Designing a minibinder against an archaeal 5-formyltetrahydrofolate cyclo-ligase

The target is 5-formyltetrahydrofolate cyclo-ligase from Nitrososphaeria, possibly just one domain of the protein. The site is a mostly helical surface with aromatic and charged side chains, bordered by a loop.

Target sequence: MSGNKDLLRIRFLSFRKNLSSYDVFIKSWFAQENFLNSIFFSKSKAIGVYYPILNEVQTFRIIRKSLLLKKRVCLPRMQDGKITFHSITNLNNLKTGKYNIKEPLLKVNYECENIDTLITPGIVFDRLGYRIGYGKGYYDGFLERFSKSKNNITSIGLGYEFQIILEFIPYEPHDIKLDVLITNKEIVLT

The starting binder, 65 residues in four helices: SVLKDLRDELFYKEFKEVLEKGKDSLKSSPKETKEIAKLAEDVANGSNDEEKIERIKDFMKRRNQ

Backbone model:
Amino acid sequence: MSGNKDLLRIRFLSFRKNLSSYDVFIKSWFAQENFLNSIFFSKSKAIGVYYPILNEVQTFRIIRKSLLLKKRVCLPRMQDGKITFHSITNLNNLKTGKYNIKEPLLKVNYECENIDTLITPGIVFDRLGYRIGYGKGYYDGFLERFSKSKNNITSIGLGYEFQIILEFIPYEPHDIKLDVLITNKEIVLT
Amino acid sequence: SVLKDLRDELFYKEFKEVLEKGKDSLKSSPKETKEIAKLAEDVANGSNDEEKIERIKDFMKRRNQ
């Protein structure tokens, strides 16, 4: 069971790694365009969004546009085996944290309590809204905690078109189904 | 807001740099890539020529396929 997820993870990480910088930039531009033109963006007031690494879909248009429109922008921080989100006012107040990922500074970036929209990275997505990530379950844990708190959050997977597969990802009871998938080609309501 | 983003000087400067650093990996001829990079530089430096912007958008759409 988990071996199938590992094989998919390895294969699709390779596909992503082999994208040219041009493909990353251009496909990321259209993926972000699809989100920015969507009702999910227009209705959002507080967006949790990742800082891209390793050829992930870029998020800088989302971050800059959200800040321009006075939406709250919250970036992830890894601490004590959990993921938490902290507000930022610009991209210059970040530090390199765990896993060589840029993270918010604690003294100037308070934790976000009311995220209504979460932009989630992934390696593979299926059309039911399940995903394969890096295998640590951070986003699944975060979303599970939010569902128990009765907060209404829209979870969005942001990816390249090739990362959505036709097959179904074998899921575990703790895996959380995403509400929306957005790629450079389409928006999928799950 | 899409049009404003496409006229963003920072976006066009980044796009020009991406085109110059990886031109061999594009599915376009080296001639077309060089022409688009020049257009992106012009827009990054303040050009408001709608034809230049449209050509850049068309190039990006072809690469999104």
């Amino acid at each position: 069971m988990s071996g199938n997820k590992d094989l998919l993870r390895i294969r699709f990480l390779s596909f992503r790694k082999n994208l040219s910088s041009y493909d990353v930039f251009i496909k990321s531009w259209f993926a972000q365009e699809n989100f920015l033109n969507s009702i999910f963006f227009s209705k959002s007031k507080a967006i949790g969004v990742y800082y891209p690494i390793l050829n992930e879909v870029q998020t800088f248009r989302i971050i800059r546009k959200s800040l321009l429109l006075k939406k709250r922008v919250c970036l992830p921080r890894m601490q004590d085996g959990k993921i938490t989100f902290h507000s930022i006012t610009n991209l210059n107040n970040l530090k390199t944290g765990k896993y060589n990922i840029k993270e918010p500074l604690l003294k100037v970036n308070y934790e976000c309590e009311n995220i209504d929209t979460l932009i989630t990275p992934g390696i593979v997505f299926d059309r039911l809204g399940y995903r394969i990530g890096y295998g640590k379950g951070y986003y699944d844990g975060f979303l599970e905690r939010f569902s128990k708190s009765k907060n209404n959050i829209t979870s969005i997977g942001l990816g390249y078109e090739f990362q959505i597969i036709l097959e179904f990802i074998p899921y575990e009871p703790h895996d959380i189904k995403l509400d929306v998938l957005i790629t450079n080609k389409e928006i999928v309501l799950t | 807001s899409v049009l404003k983003d496409l006229r963003d000087e920072l976006f066009y400067k980044e796009f020009k740099e991406v085109l110059e650093k990886g031109k061999d990996s594009l599915k376009s001829s080296p001639k077309e890539t060089k022409e688009i990079a020049k257009l992106a530089e012009d827009v990054a430096n303040g050009s408001n020529d709608e034809e230049k912007i449209e050509r850049i958008k068309d190039f990006m759409k072809r690469r999104n396929q």

All structures and binding outcomes here are computed, and none has been checked by experiment. Each candidate is made from, and compared with, the baseline, meaning the leading design at that point.

The first candidate changes Leu19 to Tyr in helix 2, where the leucine lies against the target's Tyr22 and hydrogen-bonds to it through the backbone. Predicted binding is essentially unchanged, so the baseline stays. The new ring only grazes target Tyr22, and contacts gained elsewhere may offset those lost.

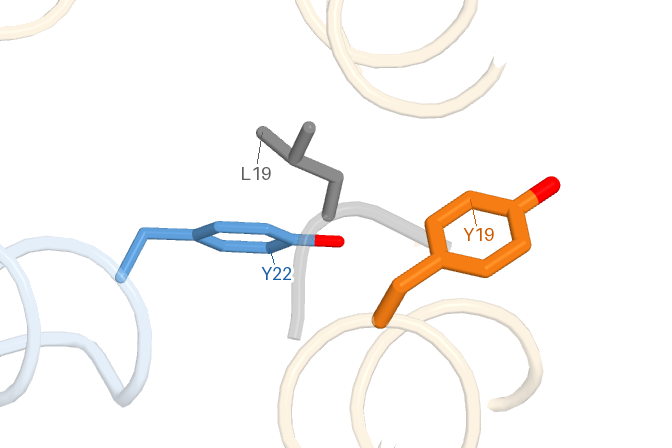
Leu19 to Tyr beside target Tyr22, with the old side chain gray, the new one orange and the target blue. Here and below, any dashes link polar atoms that lie close in one sampled model; the text goes by what most predictions agree on, which may be fewer bonds.

Next comes Lys57 to Tyr, in helix 4. The lysine has no lasting contact with the target. This candidate is predicted to bind better and becomes the baseline. Tyr57 rests against the target's Phe30, probably covering that nonpolar ring better than a flexible, charged chain can.

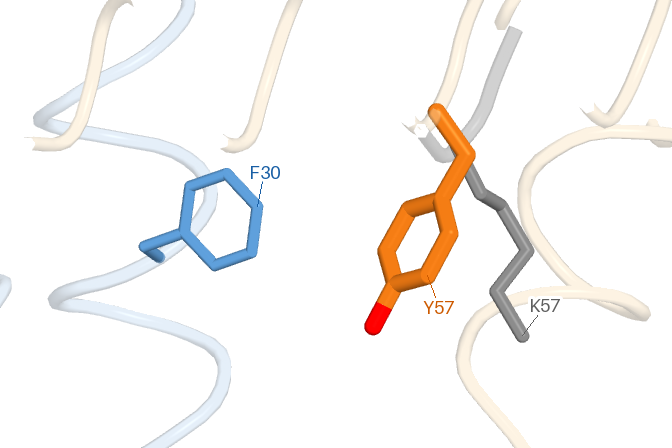
Lys57 to Tyr, with target Phe30.

Ser28 to Tyr and Met60 to Trp are tried together. The serine is off the interface, while the methionine touches the target's Ile26, Trp29 and Phe30. The modelled interface deteriorates sharply, and both replacements are dropped. The binder cannot be placed with confidence, so there are no new contacts to interpret, and this candidate alone cannot separate the two effects.

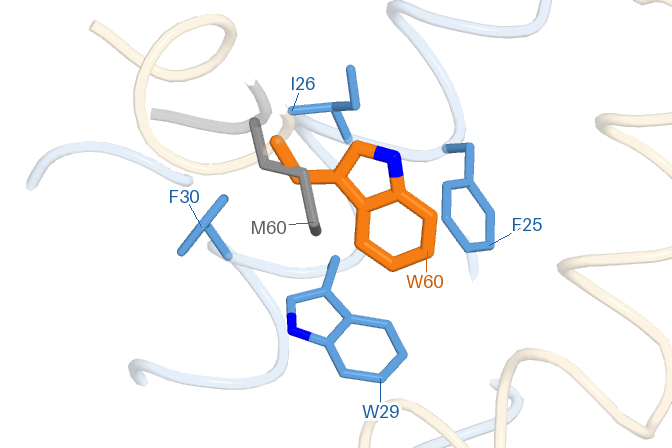
Met60 to Trp, with target Phe25, Ile26, Trp29 and Phe30.

Leu6 to Ala shortens a helix 1 side chain that only brushes the target's Trp29 in the current baseline. The result is less likely to bind, by the model, so leucine stays. Alanine does not reach the target. The lost contact is light, so leucine may also help seat its helix.

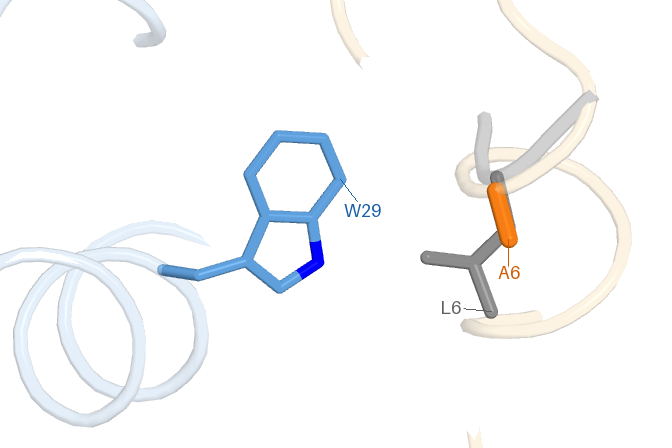
Leu6 to Ala, with target Trp29.

Helix 2 then receives Lys13 to Pro and Gly22 to Asn. The lysine makes no regular target contact, and the glycine just grazes the target's Ser21. Predicted binding is greatly improved, and both are carried forward. Asn22 hydrogen-bonds to target Ser21 and lies against target Tyr22. Elsewhere, binder Leu6 gains target Phe25, and binder Glu9 gains target Trp29 and Arg61. Pro13 stays off the target, though proline's rigidity could set the start of its helix. Either replacement, or both, may account for the gain.

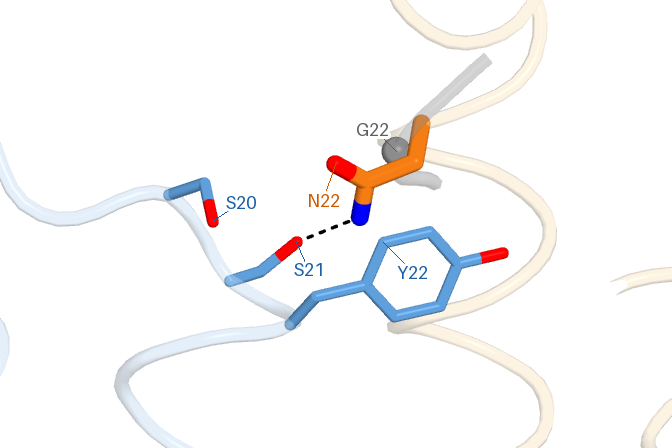
Gly22 to Asn, with target Ser20, Ser21 and Tyr22.

Ser28 to Lys puts a positive charge at a binder position that does not engage the target. The model finds binding about as likely as before, and serine is kept. The lysine makes no lasting contact either, which probably explains the indifference.

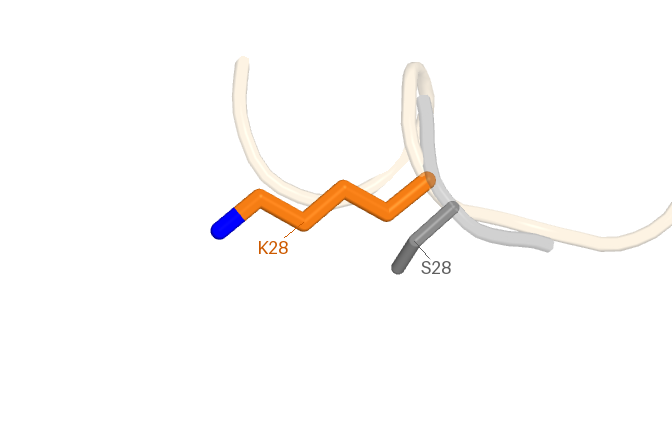
Ser28 to Lys, with no target residue close enough to draw.

Glu14 to Asp keeps the charge but removes a methylene. The binder's glutamate lies against the target's Phe60 and forms a salt bridge with its Arg64. This is predicted to weaken binding greatly and is discarded. Asp14 holds neither partner, the binder moves, and its Asp5, Leu6 and Glu9 lose contacts too. Negative charge apparently helps here only with enough reach.

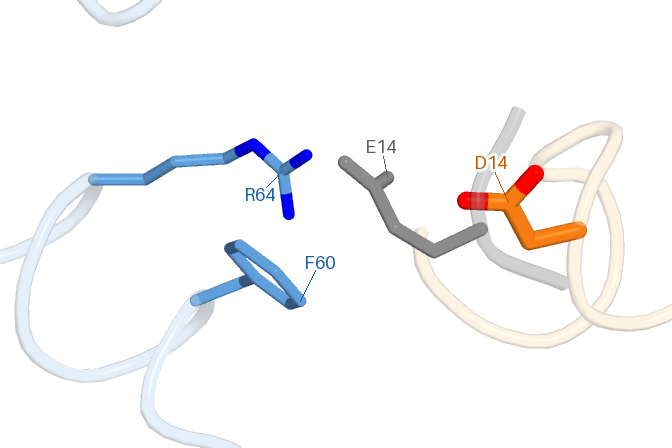
Glu14 to Asp, with target Phe60 and Arg64.

In helix 4, Arg63 to Lys alters a residue that pairs with the target's Asp23 and touches its Ile26. Predicted binding holds roughly level, leaving arginine in place. Lysine keeps the Ile26 contact without the salt bridge, suggesting that this charge pair contributes little.

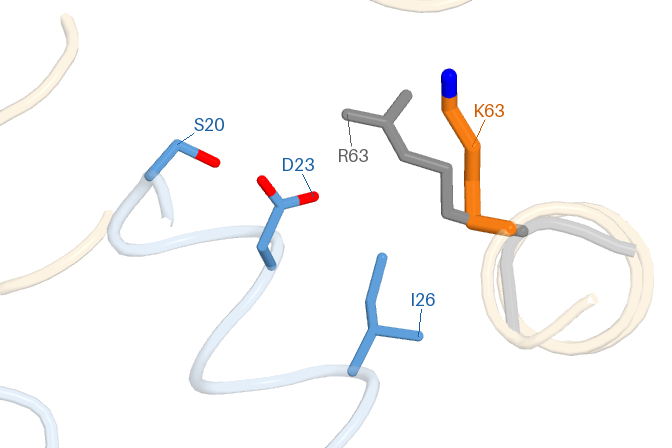
Arg63 to Lys, with target Ser20, Asp23 and Ile26.

Arg7 to Lys is the same exchange in helix 1, where the arginine is clear of the target. The modelled interface neither improves nor deteriorates appreciably, and the baseline stands. Lysine also stays clear and preserves the charge, so the target presumably sees little difference.

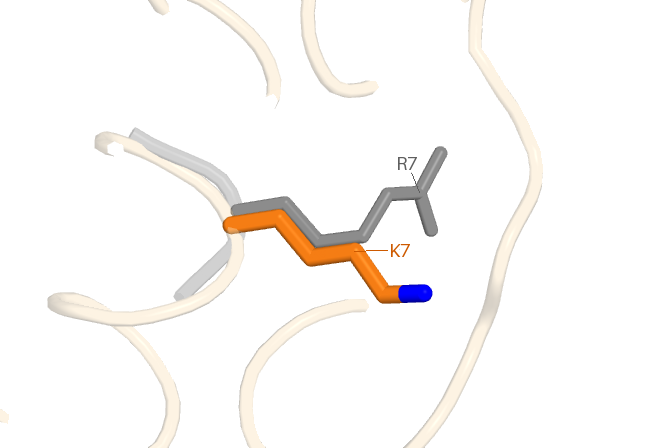
Arg7 to Lys, with no target residue in drawing range.

Asn64 to Gln lengthens a binder amide that touches the target's Phe30 and hydrogen-bonds to the side chain and backbone of its Asn184. The candidate is predicted to bind about as well, and asparagine remains. Glutamine retains Phe30 and hydrogen bonding to Asn184, trading the bond to that residue's backbone for contact with target Ile26. Either amide seems to fit.

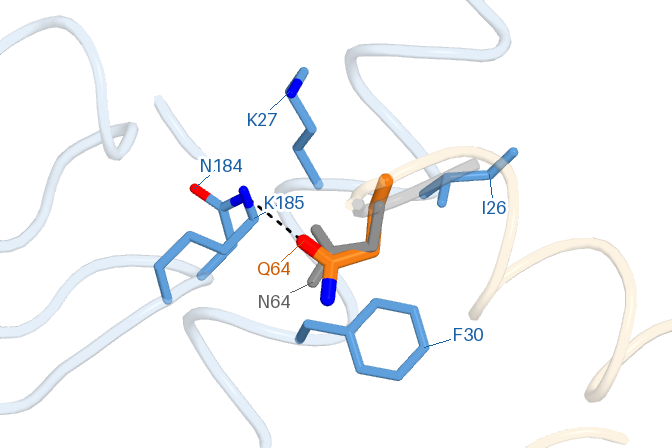
Asn64 to Gln, with target Ile26, Lys27, Phe30, Asn184 and Lys185.

Glu14 to Tyr puts an aromatic ring in place of the acid that meets target Phe60 and Arg64. By the model, this candidate is far less likely to bind, and it is set aside. Tyrosine touches the target's Phe25, Gln58 and Phe60 and hydrogen-bonds to Gln58. But the salt bridge is gone, the binder is displaced, and helix 1 loses contacts with target Phe25 and Trp29. As with aspartate, the likely problem is losing the link to Arg64 that positions the binder.

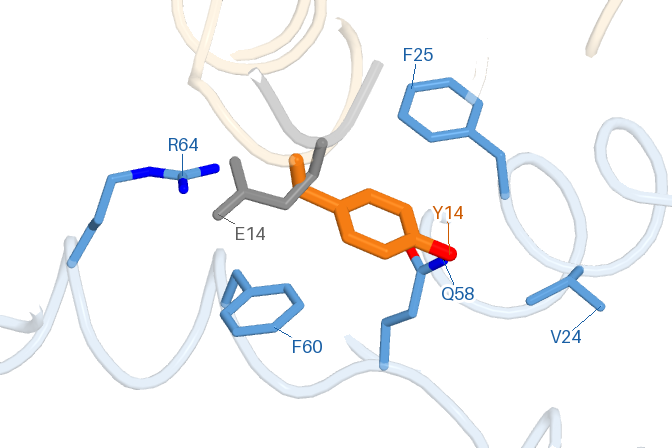
Glu14 to Tyr, with target Val24, Phe25, Gln58, Phe60 and Arg64.

Ser28 to Lys returns alongside Ala37 to Ser. The serine at 28 is away from the interface, and the alanine, in helix 3, is in marginal contact with the target's Tyr22. Predicted binding is much the same, so neither is adopted. Lys28 again finds no partner, while Ser37 hydrogen-bonds to target Tyr22. That bond may do little more than replace one to water.

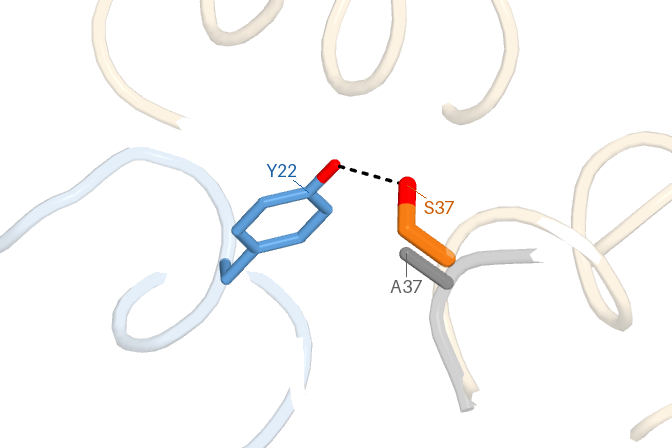
Ala37 to Ser, with target Tyr22.

Met60 to Trp is now tried alone. In this baseline the binder's methionine nestles among the target's Phe25, Ile26, Trp29 and Phe30. Predicted binding is greatly reduced, and methionine stays. Tryptophan hydrogen-bonds to target Tyr22 and keeps the other neighbours except Trp29, while binder Glu9 loses its salt bridge to target Arg64. A broad, rigid ring probably fits this space poorly compared with a slim, flexible chain, which could also explain the earlier result with Tyr28.

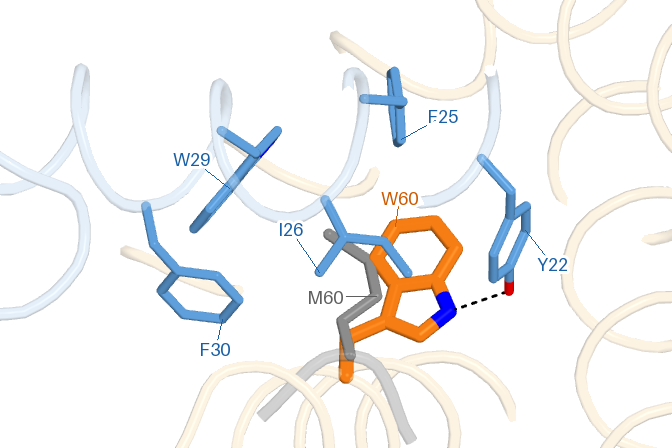
Met60 to Trp, with target Tyr22, Phe25, Ile26, Trp29 and Phe30.

Lys61 to Ile replaces a binder side chain that leans on the target's Phe30. There is no real change in predicted binding, and lysine is retained. Isoleucine touches the same ring, so the lysine's hydrocarbon stem may already supply what is useful.

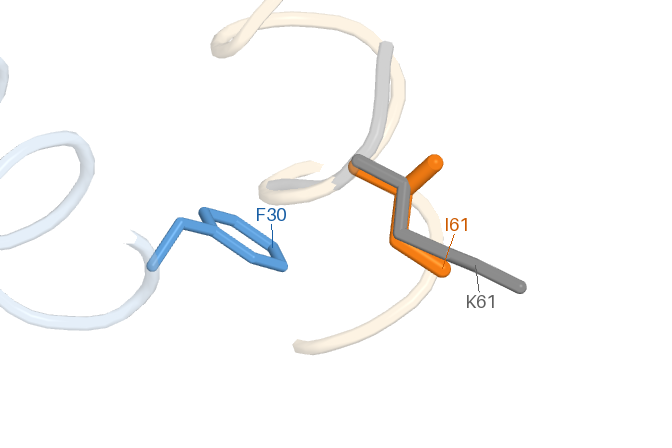
Lys61 to Ile, with target Phe30.

Phe11 to Lys comes next, in helix 1. The phenylalanine touched target Phe25 and Trp29 in the starting design but no longer engages the target. The modelled interface improves, making this the new baseline. Lys11 has no lasting target contact either, so the contacts do not explain the gain. Possibly a charged residue suits the spot better than an unused hydrophobic ring.

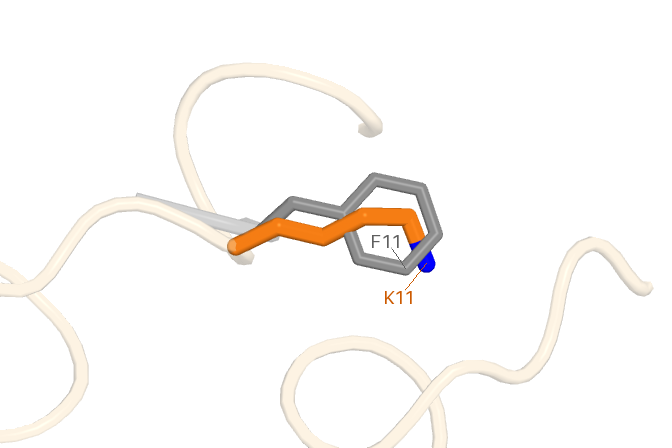
Phe11 to Lys, with no target residue near enough to show.

Val2 to Ile enlarges a binder residue resting on the target's Trp29. Binding is about equally likely, by the model, so valine stays. Isoleucine keeps Trp29 and reaches target Glu33, while binder Asp5 loses Trp29, perhaps making an even trade.

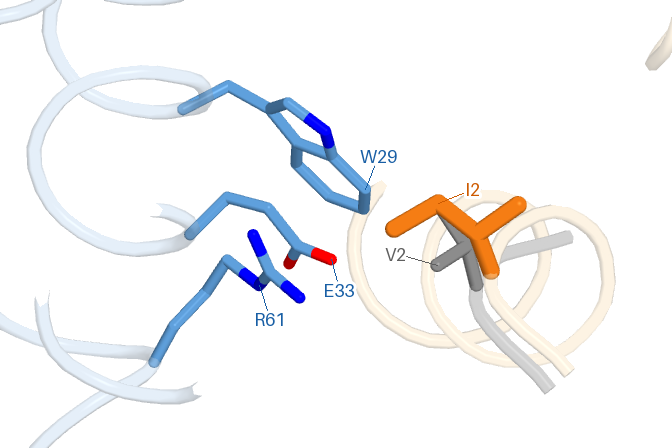
Val2 to Ile, with target Trp29, Glu33 and Arg61.

Leu19 to Phe is combined with Gln65 to Arg at the binder's end. The old residues only skim the target's Tyr22 and Lys185, respectively. The pair is predicted to bind worse and is not kept. Phe19 contacts target Tyr22 and Phe25, but binder Leu10 loses Phe25 and binder Tyr57 loses target Trp29. Arg65 still just skims Lys185. Crowding by the ring or repulsion between positive charges could be responsible, but neither replacement is isolated.

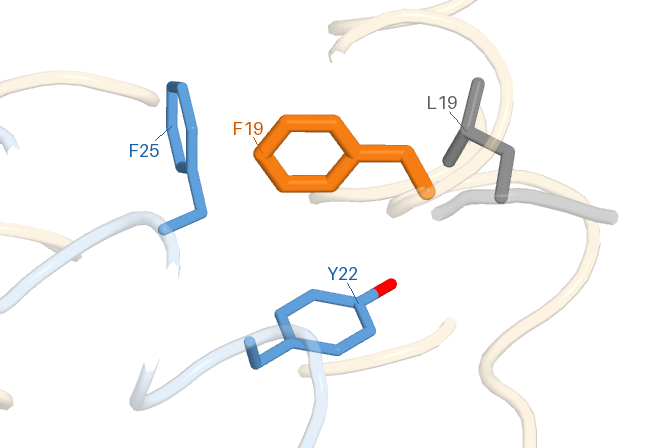
Leu19 to Phe, with target Tyr22 and Phe25.

Phe59 to Tyr adds a hydroxyl to a helix 4 ring that is only loosely in touch with the target's Ile26. Predicted binding is effectively unchanged, and phenylalanine remains. Tyrosine sits just as loosely, and its hydroxyl appears to find no target partner.

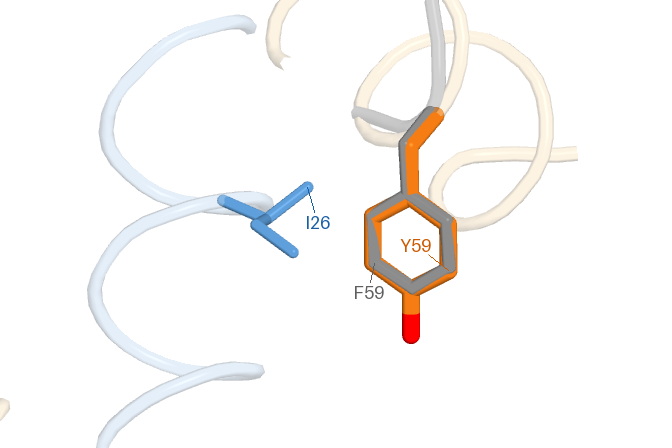
Phe59 to Tyr, with target Ile26.

The best design overall carries Phe11 to Lys, Lys13 to Pro, Gly22 to Asn and Lys57 to Tyr. It is predicted to bind far better than the start, with a confidently modelled interface.

Final sequence: SVLKDLRDELKYPEFKEVLEKNKDSLKSSPKETKEIAKLAEDVANGSNDEEKIERIYDFMKRRNQ

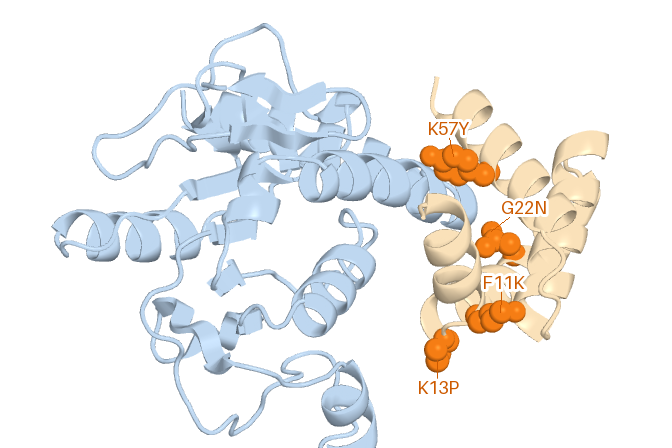
The final complex, with the target pale blue, the binder pale orange and side chains that differ from the start as orange spheres.

The predictions favor close nonpolar coverage of the target's Phe25, Ile26, Trp29 and Phe30. On the binder, that means a flexible methionine at 60, tyrosine at 57 and a leucine-sized side chain at 6, supported by Val2, Leu10 and Phe15. They also favor glutamate at binder position 14, long enough to reach target Arg64 while lying against target Phe60. Nearby, binder Glu9 pairs with that same arginine, and binder Asp5 with target Arg61 and Lys65.

At the edges, the model prefers binder Asn22 against target Ser21 and Tyr22, tested only together with Pro13, and accepts either amide at binder position 64 beside target Asn184. Lysine is favored over phenylalanine at binder position 11, while positions 2, 7, 59, 61 and 63 tolerate the replacements tried. The predictions argue against tryptophan at 60, aspartate or tyrosine at 14, alanine at 6, and Phe19 combined with Arg65. Added contacts are not favored where they cost the binder its hold on the aromatic patch and the target's Arg64.